Client: The target is bacterial ribonuclease H, possibly just one domain of it: MKQVDIFTDGSCLGNPGPGGWAAVLRYAGTQKELGGGFSGTTNNRMEILAVIEGLEALQEPCTVNLYTDSQYVRNAVEKKWLDSWQRNGWKTAARKPVKNKDLWLRLLPLLARHTVKFHWVRGHSGHPENELCDTIARGHASRGGLPPDTQAAG

My starting design is this 65-residue minibinder: QPPNGPFQDKVTSPQDEYERVTILTDPDGRRRRVRRVWKRDPSSPSGELELVEEEEEELPNLHQQ

A model of the two together, with the target as the first chain:
Amino acid sequence: MKQVDIFTDGSCLGNPGPGGWAAVLRYAGTQKELGGGFSGTTNNRMEILAVIEGLEALQEPCTVNLYTDSQYVRNAVEKKWLDSWQRNGWKTAARKPVKNKDLWLRLLPLLARHTVKFHWVRGHSGHPENELCDTIARGHASRGGLPPDTQAAG
Amino acid sequence: QPPNGPFQDKVTSPQDEYERVTILTDPDGRRRRVRRVWKRDPSSPSGELELVEEEEEELPNLHQQ
Repeated sequence: MKQVDIFTDGSCLGNPGPGGWAAVLRYAGTQKELGGGFSGTTNNRMEILAVIEGLEALQEPCTVNLYTDSQYVRNAVEKKWLDSWQRNGWKTAARKPVKNKDLWLRLLPLLARHTVKFHWVRGHSGHPENELCDTIARGHASRGGLPPDTQAAG
Repeated sequence: QPPNGPFQDKVTSPQDEYERVTILTDPDGRRRRVRRVWKRDPSSPSGELELVEEEEEELPNLHQQ
């Protein structure tokens, strides 16, 4: 399997508000920078979407080193929340619908297709690729003409 | 060997409108920027997103001063 490094970040101006996402993929000296934005979204949605977009950009199963500073994504993966939600019908402990289910459902088949190793990085800690992702995500969040995130509740 | 390595440009978003900006940098430093916009046509039998805008531009090489 090919080995790919993927760096991701999400940004949102307000809560909710205009937001942006970014992913940077590196393979054998080739670099692919992805980005986009939405006029009304959340930081957590942009962080999950960046991971989805990075993995979706792969045309074949890969071994992936994926870098994110998202505590929300980290908790969902490391604390086995995704596993629990699949078993319990996507409900929280309070029996309310899990937020961002639409994005989690897109992520799950990607995690099954690839061999993904998550690397939890601290934001603004001198990782150039994550700093590039931050710049791209904030750039999209700050521009006009953004499409709506119709799946964002409220 | 695909010219983009293991990469593709595919959309699976449930949104009615989606925009993605991509910059691809080759090992020799050549850079291309592509902006794509997809929109869902409500009259389409499939209801899938359709590519409605595509702009491509070659950028300066990273080795330029």

How does it sit?

Consultant: All structures and outcomes here are computed, with no experimental measurement behind them. The binder's first strand pairs with the target's sheet, V21, I23 and T25 making backbone hydrogen bonds to target G35, E33 and Q31. Binder Y18 and R20 meet target E53, while the N-terminal loop runs past target K32 and residues 56 to 60.

Client: The first trial is P27A. This binder proline rests against target G29.

Consultant: Predicted affinity is about unchanged, so the starting design stays. Alanine only grazes the target's turn, suggesting that the proline's contact adds little.

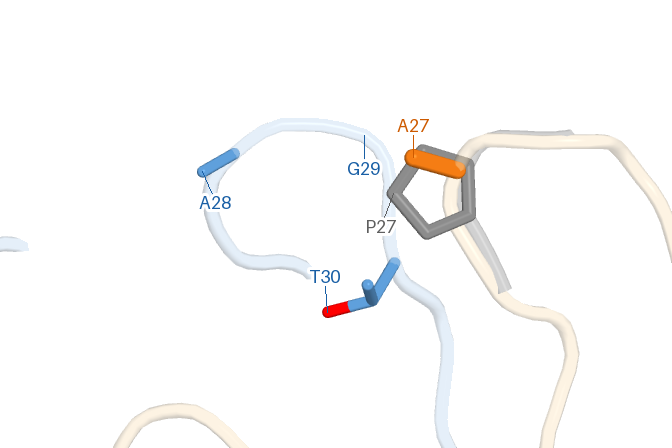
P27A near target A28, G29 and T30, with the old side chain gray, the new one orange and target residues blue. In every panel, a dashed line is a polar contact in that particular model; the text goes by what most predictions agree on, which may be fewer bonds.

Client: What about P2N/S13P? P2 only brushes target Q59, and S13 target R106.

Consultant: The pair ranks worse and is dropped. The variant has no reliable pose, so I cannot describe new contacts or tell which mutation is responsible.

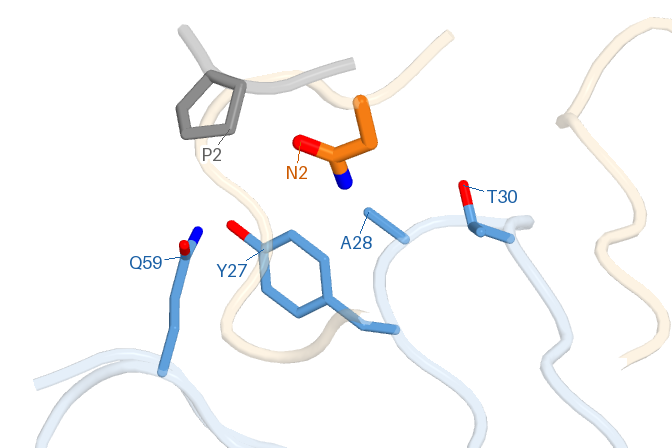
P2N, with the variant laid onto the earlier pose, near target Y27, A28, T30 and Q59.

Client: And P6L? P6 lies against target K2, Y27 and E60, with a backbone hydrogen bond to Q59.

Consultant: Predicted affinity increases, making this the best design so far. Leucine keeps those contacts and also reaches target L58 and C62, probably filling a partly nonpolar hollow more fully. Elsewhere, binder D9 gains a salt bridge to target K32, and binder L24 meets target T30.

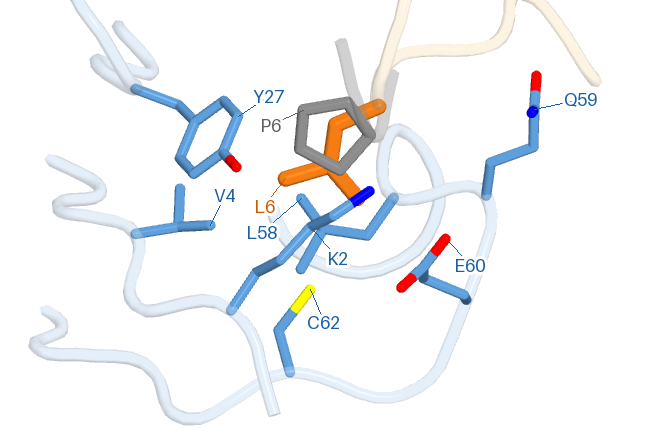
P6L among target K2, Y27, L58, Q59, E60 and C62.

Client: With L6 in place, what does T25Y do? T25 pairs through its backbone with target Q31.

Consultant: Computed binding goes down, so threonine stays. Tyrosine lies against target Q31 and E33 and hydrogen-bonds to E33, but the backbone pairing disappears, as do the new D9 and L24 contacts and P27's touch on target G29. Threonine's branched side chain suits strands and may help this end sit properly.

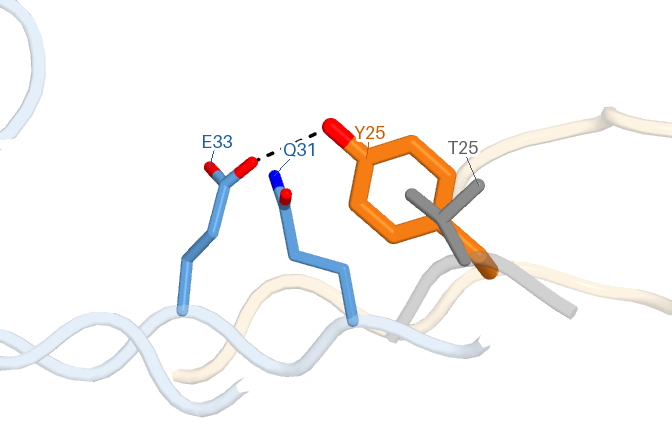
T25Y beside target Q31 and E33.

Client: Next is N4I, at a binder loop residue with no lasting target contact.

Consultant: It is expected to be a stronger binder and becomes the best design so far. Isoleucine settles against target L25, T30 and K32. Covering that leucine and the nonpolar parts of its neighbors likely gives the loop an anchor that polar asparagine does not.

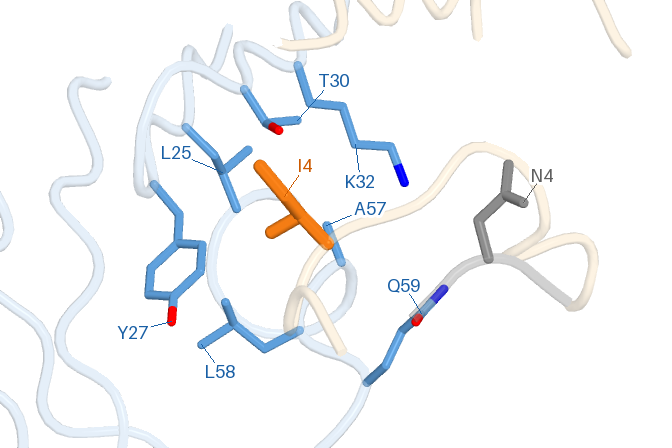
N4I, with the old binder laid onto the new pose, near target L25, Y27, T30 and K32.

Client: On the design with I4 and L6, how does P27T fare? P27 now touches target G29 and T30.

Consultant: It ranks about level and is not kept. Threonine retains only the G29 contact. As with alanine, the proline ring seems dispensable.

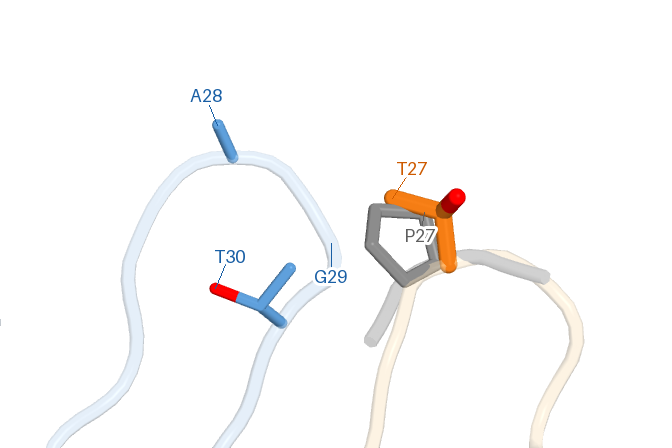
P27T beside target A28, G29 and T30.

Client: And T25L/P27Q? T25 has its backbone bond to target Q31, and P27 its contacts with target G29 and T30.

Consultant: Predicted affinity decreases sharply, and both are discarded. Leucine preserves the backbone bond, while glutamine finds no stable partner, which hardly explains so large a drop. The other mutations at 25 and 27 make me suspect the loss of threonine, but this trial cannot separate the two.

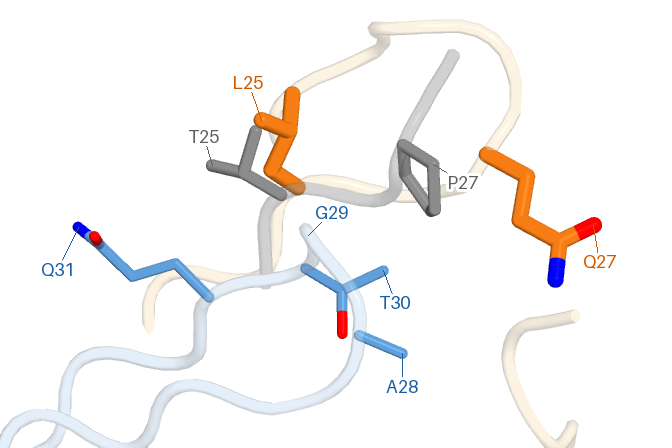
T25L/P27Q near target A28, G29, T30 and Q31.

Client: E19R reverses a charge. Binder E19 forms a salt bridge with target R143.

Consultant: Computed binding hardly moves, so E19 remains. Arginine gives up the bridge and leans on target P147, and binder I4 loses touch with target T30. Either the bridge is worth little or the new packing makes up for it.

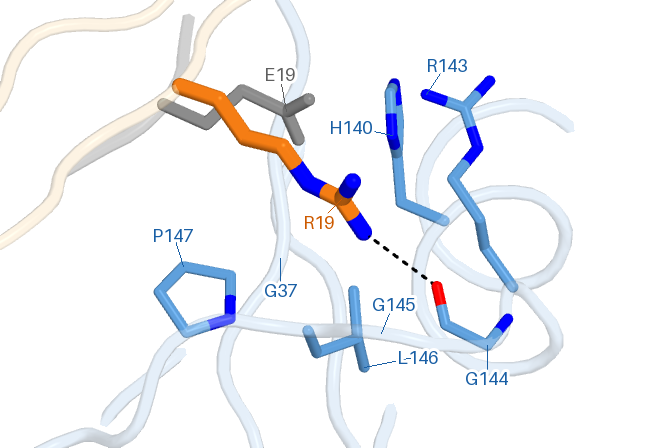
E19R near target H140, R143 and P147.

Client: What about L24I? Binder L24 lies against target K32.

Consultant: The calculation has no real preference, and leucine stays. Isoleucine makes the same contact, so either shape seems able to cover the lysine's hydrocarbon stem.

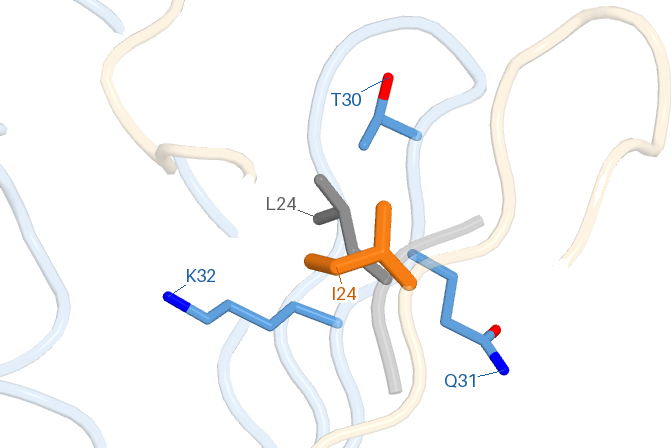
L24I beside target T30, Q31 and K32.

Client: Then D16G, where the binder's aspartate just skims target T150?

Consultant: It is disfavored by the calculation and set aside. Glycine makes no lasting contact, and binder I4 leaves target T30, though that also happens with E19R at no apparent cost. The contacts explain little here. Aspartate may help shape the loop entering the strand, which flexible glycine could loosen.

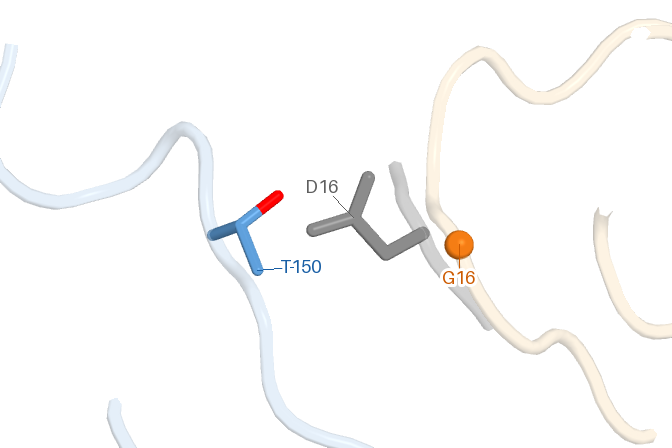
D16G near target T150.

Client: How about Q8V? At this stage Q8 hydrogen-bonds to the backbone of target E56 and touches A57.

Consultant: Predicted affinity is essentially the same, so Q8 is retained. Valine contacts target A57 and Q59, and its backbone bonds to target K32 and A57. Binder K10 gains a salt bridge with target E56, while I4 loses target T30. The gains and losses appear to cancel.

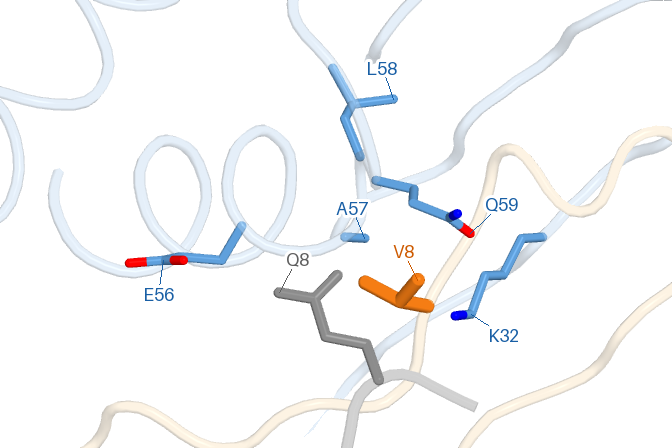
Q8V among target K32, E56, A57, L58 and Q59.

Client: And I4Y? The isoleucine sits against target L25, T30 and K32.

Consultant: This is expected to be a weaker binder, so I4 stays. Tyrosine touches only target T30. With asparagine also ranking below isoleucine, the site seems to suit a compact nonpolar side chain.

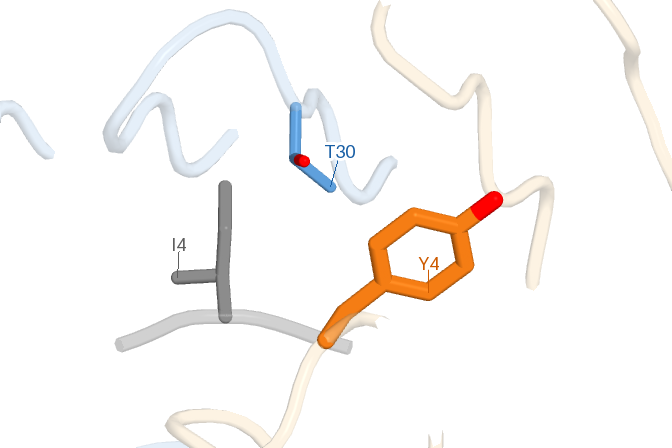
I4Y, with the old binder laid onto the new pose, beside target T30.

Client: Next comes P2N/L6N. In the best design so far, P2 rests on target Y27, and L6 no longer has a consistent contact.

Consultant: Computed binding goes up, and this becomes the best design so far. N2 keeps the Y27 contact and hydrogen-bonds to target T30 and, through its backbone, Q59. N6 bonds to target Q59 and, through its backbone, K32. Binder I4 adds contact with target R26 and a backbone bond to K32.

The loop seems to have shifted once I4 arrived, leaving leucine idle where a polar residue can be useful. Neither mutation earns the credit alone, and P2N also belongs to the earlier pair that ranks worse, so context probably matters.

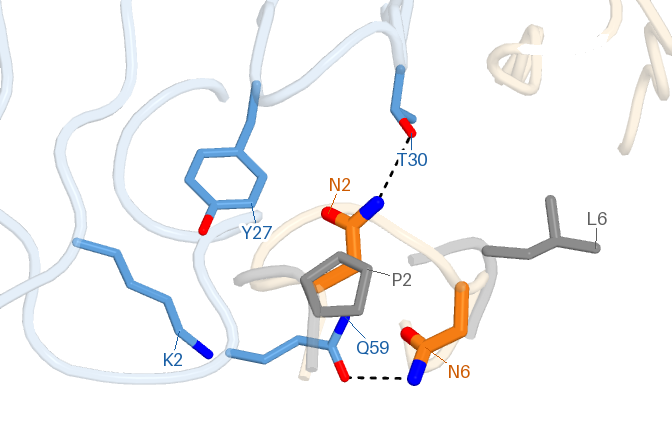
P2N/L6N near target K2, Y27, T30 and Q59.

Client: Building on N2, I4 and N6, what does D16E/Y18W do? D16 grazes target T150, while Y18 lies against target F38 and E53 and hydrogen-bonds to E53.

Consultant: It ranks far worse and is dropped. Glutamate still only grazes T150. Tryptophan keeps the packing and adds target L49, but lacks the bond to E53. The N-terminal loop also shifts: binder P3 and I4 reach target V4, and N2 leaves target Y27. Losing the tyrosine hydroxyl is a plausible cause, but D16 is sensitive to mutation too.

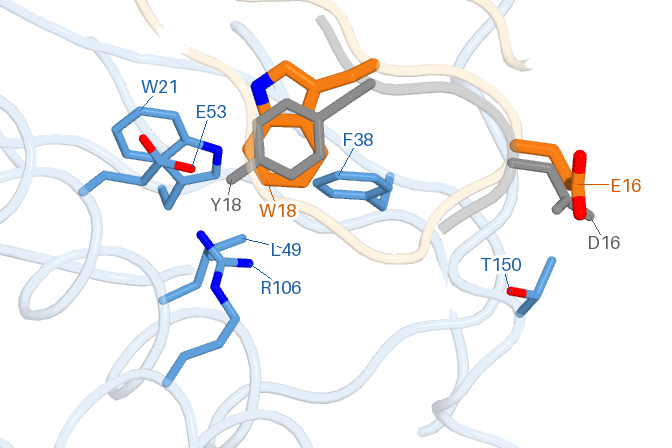
D16E/Y18W near target W21, F38, L49, E53, R106 and T150.

Client: What about E17P/V34I? E17 touches target P147, and V34, in the binder's second strand, has no regular target contact.

Consultant: Predicted affinity decreases, so neither is kept. Proline still touches P147, and isoleucine stays clear of the target. Binder T12 trades a backbone bond to target R106 for a hydrogen bond to E56. Proline has no backbone NH and may disturb the strand, although an effect of V34I on the fold cannot be excluded.

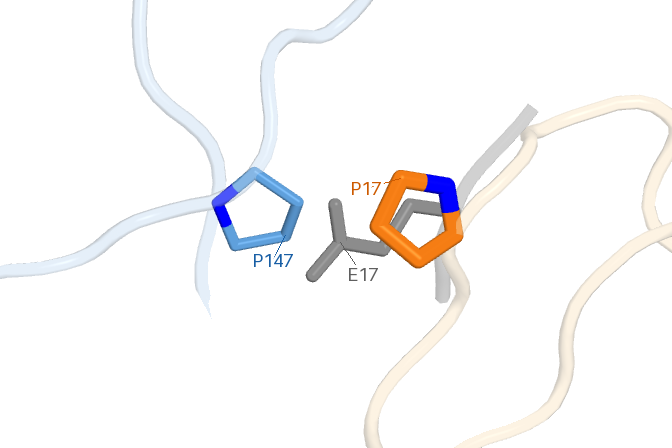
E17P beside target P147.

Client: And I23M? Binder I23 pairs with the backbone of target E33 and lies against that residue.

Consultant: Computed binding holds about steady, and isoleucine stays. Methionine preserves both interactions, suggesting some freedom of side-chain shape while the pairing holds. Binder T12 loses its bond to target R106 here too, with no evident penalty.

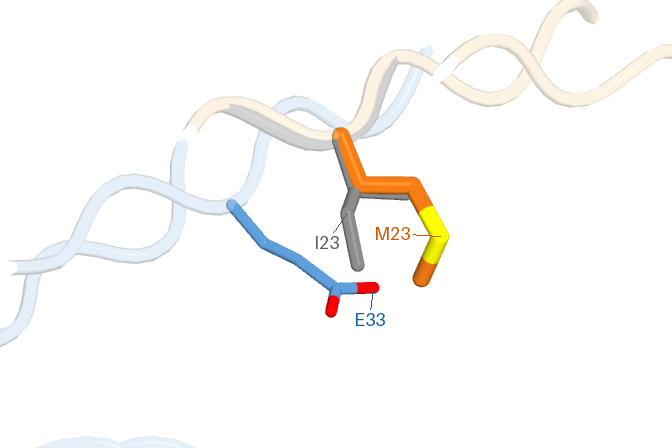
I23M beside target E33.

Client: How does Q15H fare? Q15 contacts target F38 and D149 and hydrogen-bonds to D149 and T150.

Consultant: It ranks about the same and is not adopted. Histidine keeps the packing and the D149 bond but loses the bonds to T150, while binder I4 gains contact with target K32. The T150 bonds therefore look dispensable.

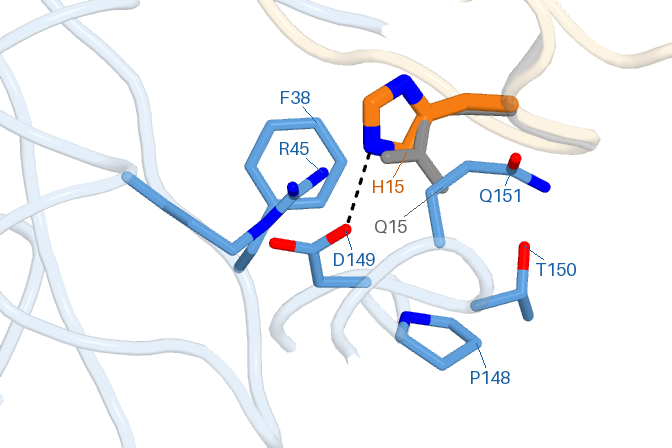
Q15H near target F38, D149 and T150.

Client: Which design is best overall?

Consultant: The one carrying P2N/N4I/P6N: QNPIGNFQDKVTSPQDEYERVTILTDPDGRRRRVRRVWKRDPSSPSGELELVEEEEEELPNLHQQ

It ranks far better than the start, and its predicted interface is confident. All the retained mutations lie in the N-terminal loop. Binder P3 now rests against target K2, Y27, E60 and C62, roughly where L6 sits before I4 is introduced.

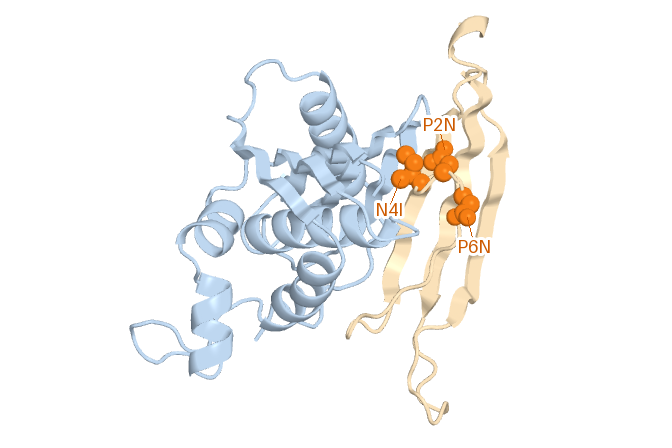
The final complex, with the target pale blue, the binder pale orange and side chains that differ from the start as orange spheres.

Client: So what does this target want from a binder?

Consultant: The predictions favor a strand paired with target Q31, E33 and G35, together with an anchored N-terminal loop. In that loop they favor a compact hydrophobic residue at binder position 4, by target L25 and T30, accompanied by asparagines at 2 and 6 that hydrogen-bond to target T30, K32 and Q59.

They also support keeping binder T25 and D16 and, less certainly, Y18 against target F38 and E53. Binder R20's salt bridge to E53 persists from start to finish but is untested. Positions 8, 15, 19, 23, 24 and 27 accept the single mutations tried, without predicted gain.

The calculation disfavors tyrosine at 4 or 25 and glycine at 16. Leucine at 25, tryptophan at 18 and proline at 17 are also suspect, though each appears only alongside another mutation. Extra side-chain contact is a poor guide to predicted affinity when it comes at the cost of an existing hydrogen bond in the strand.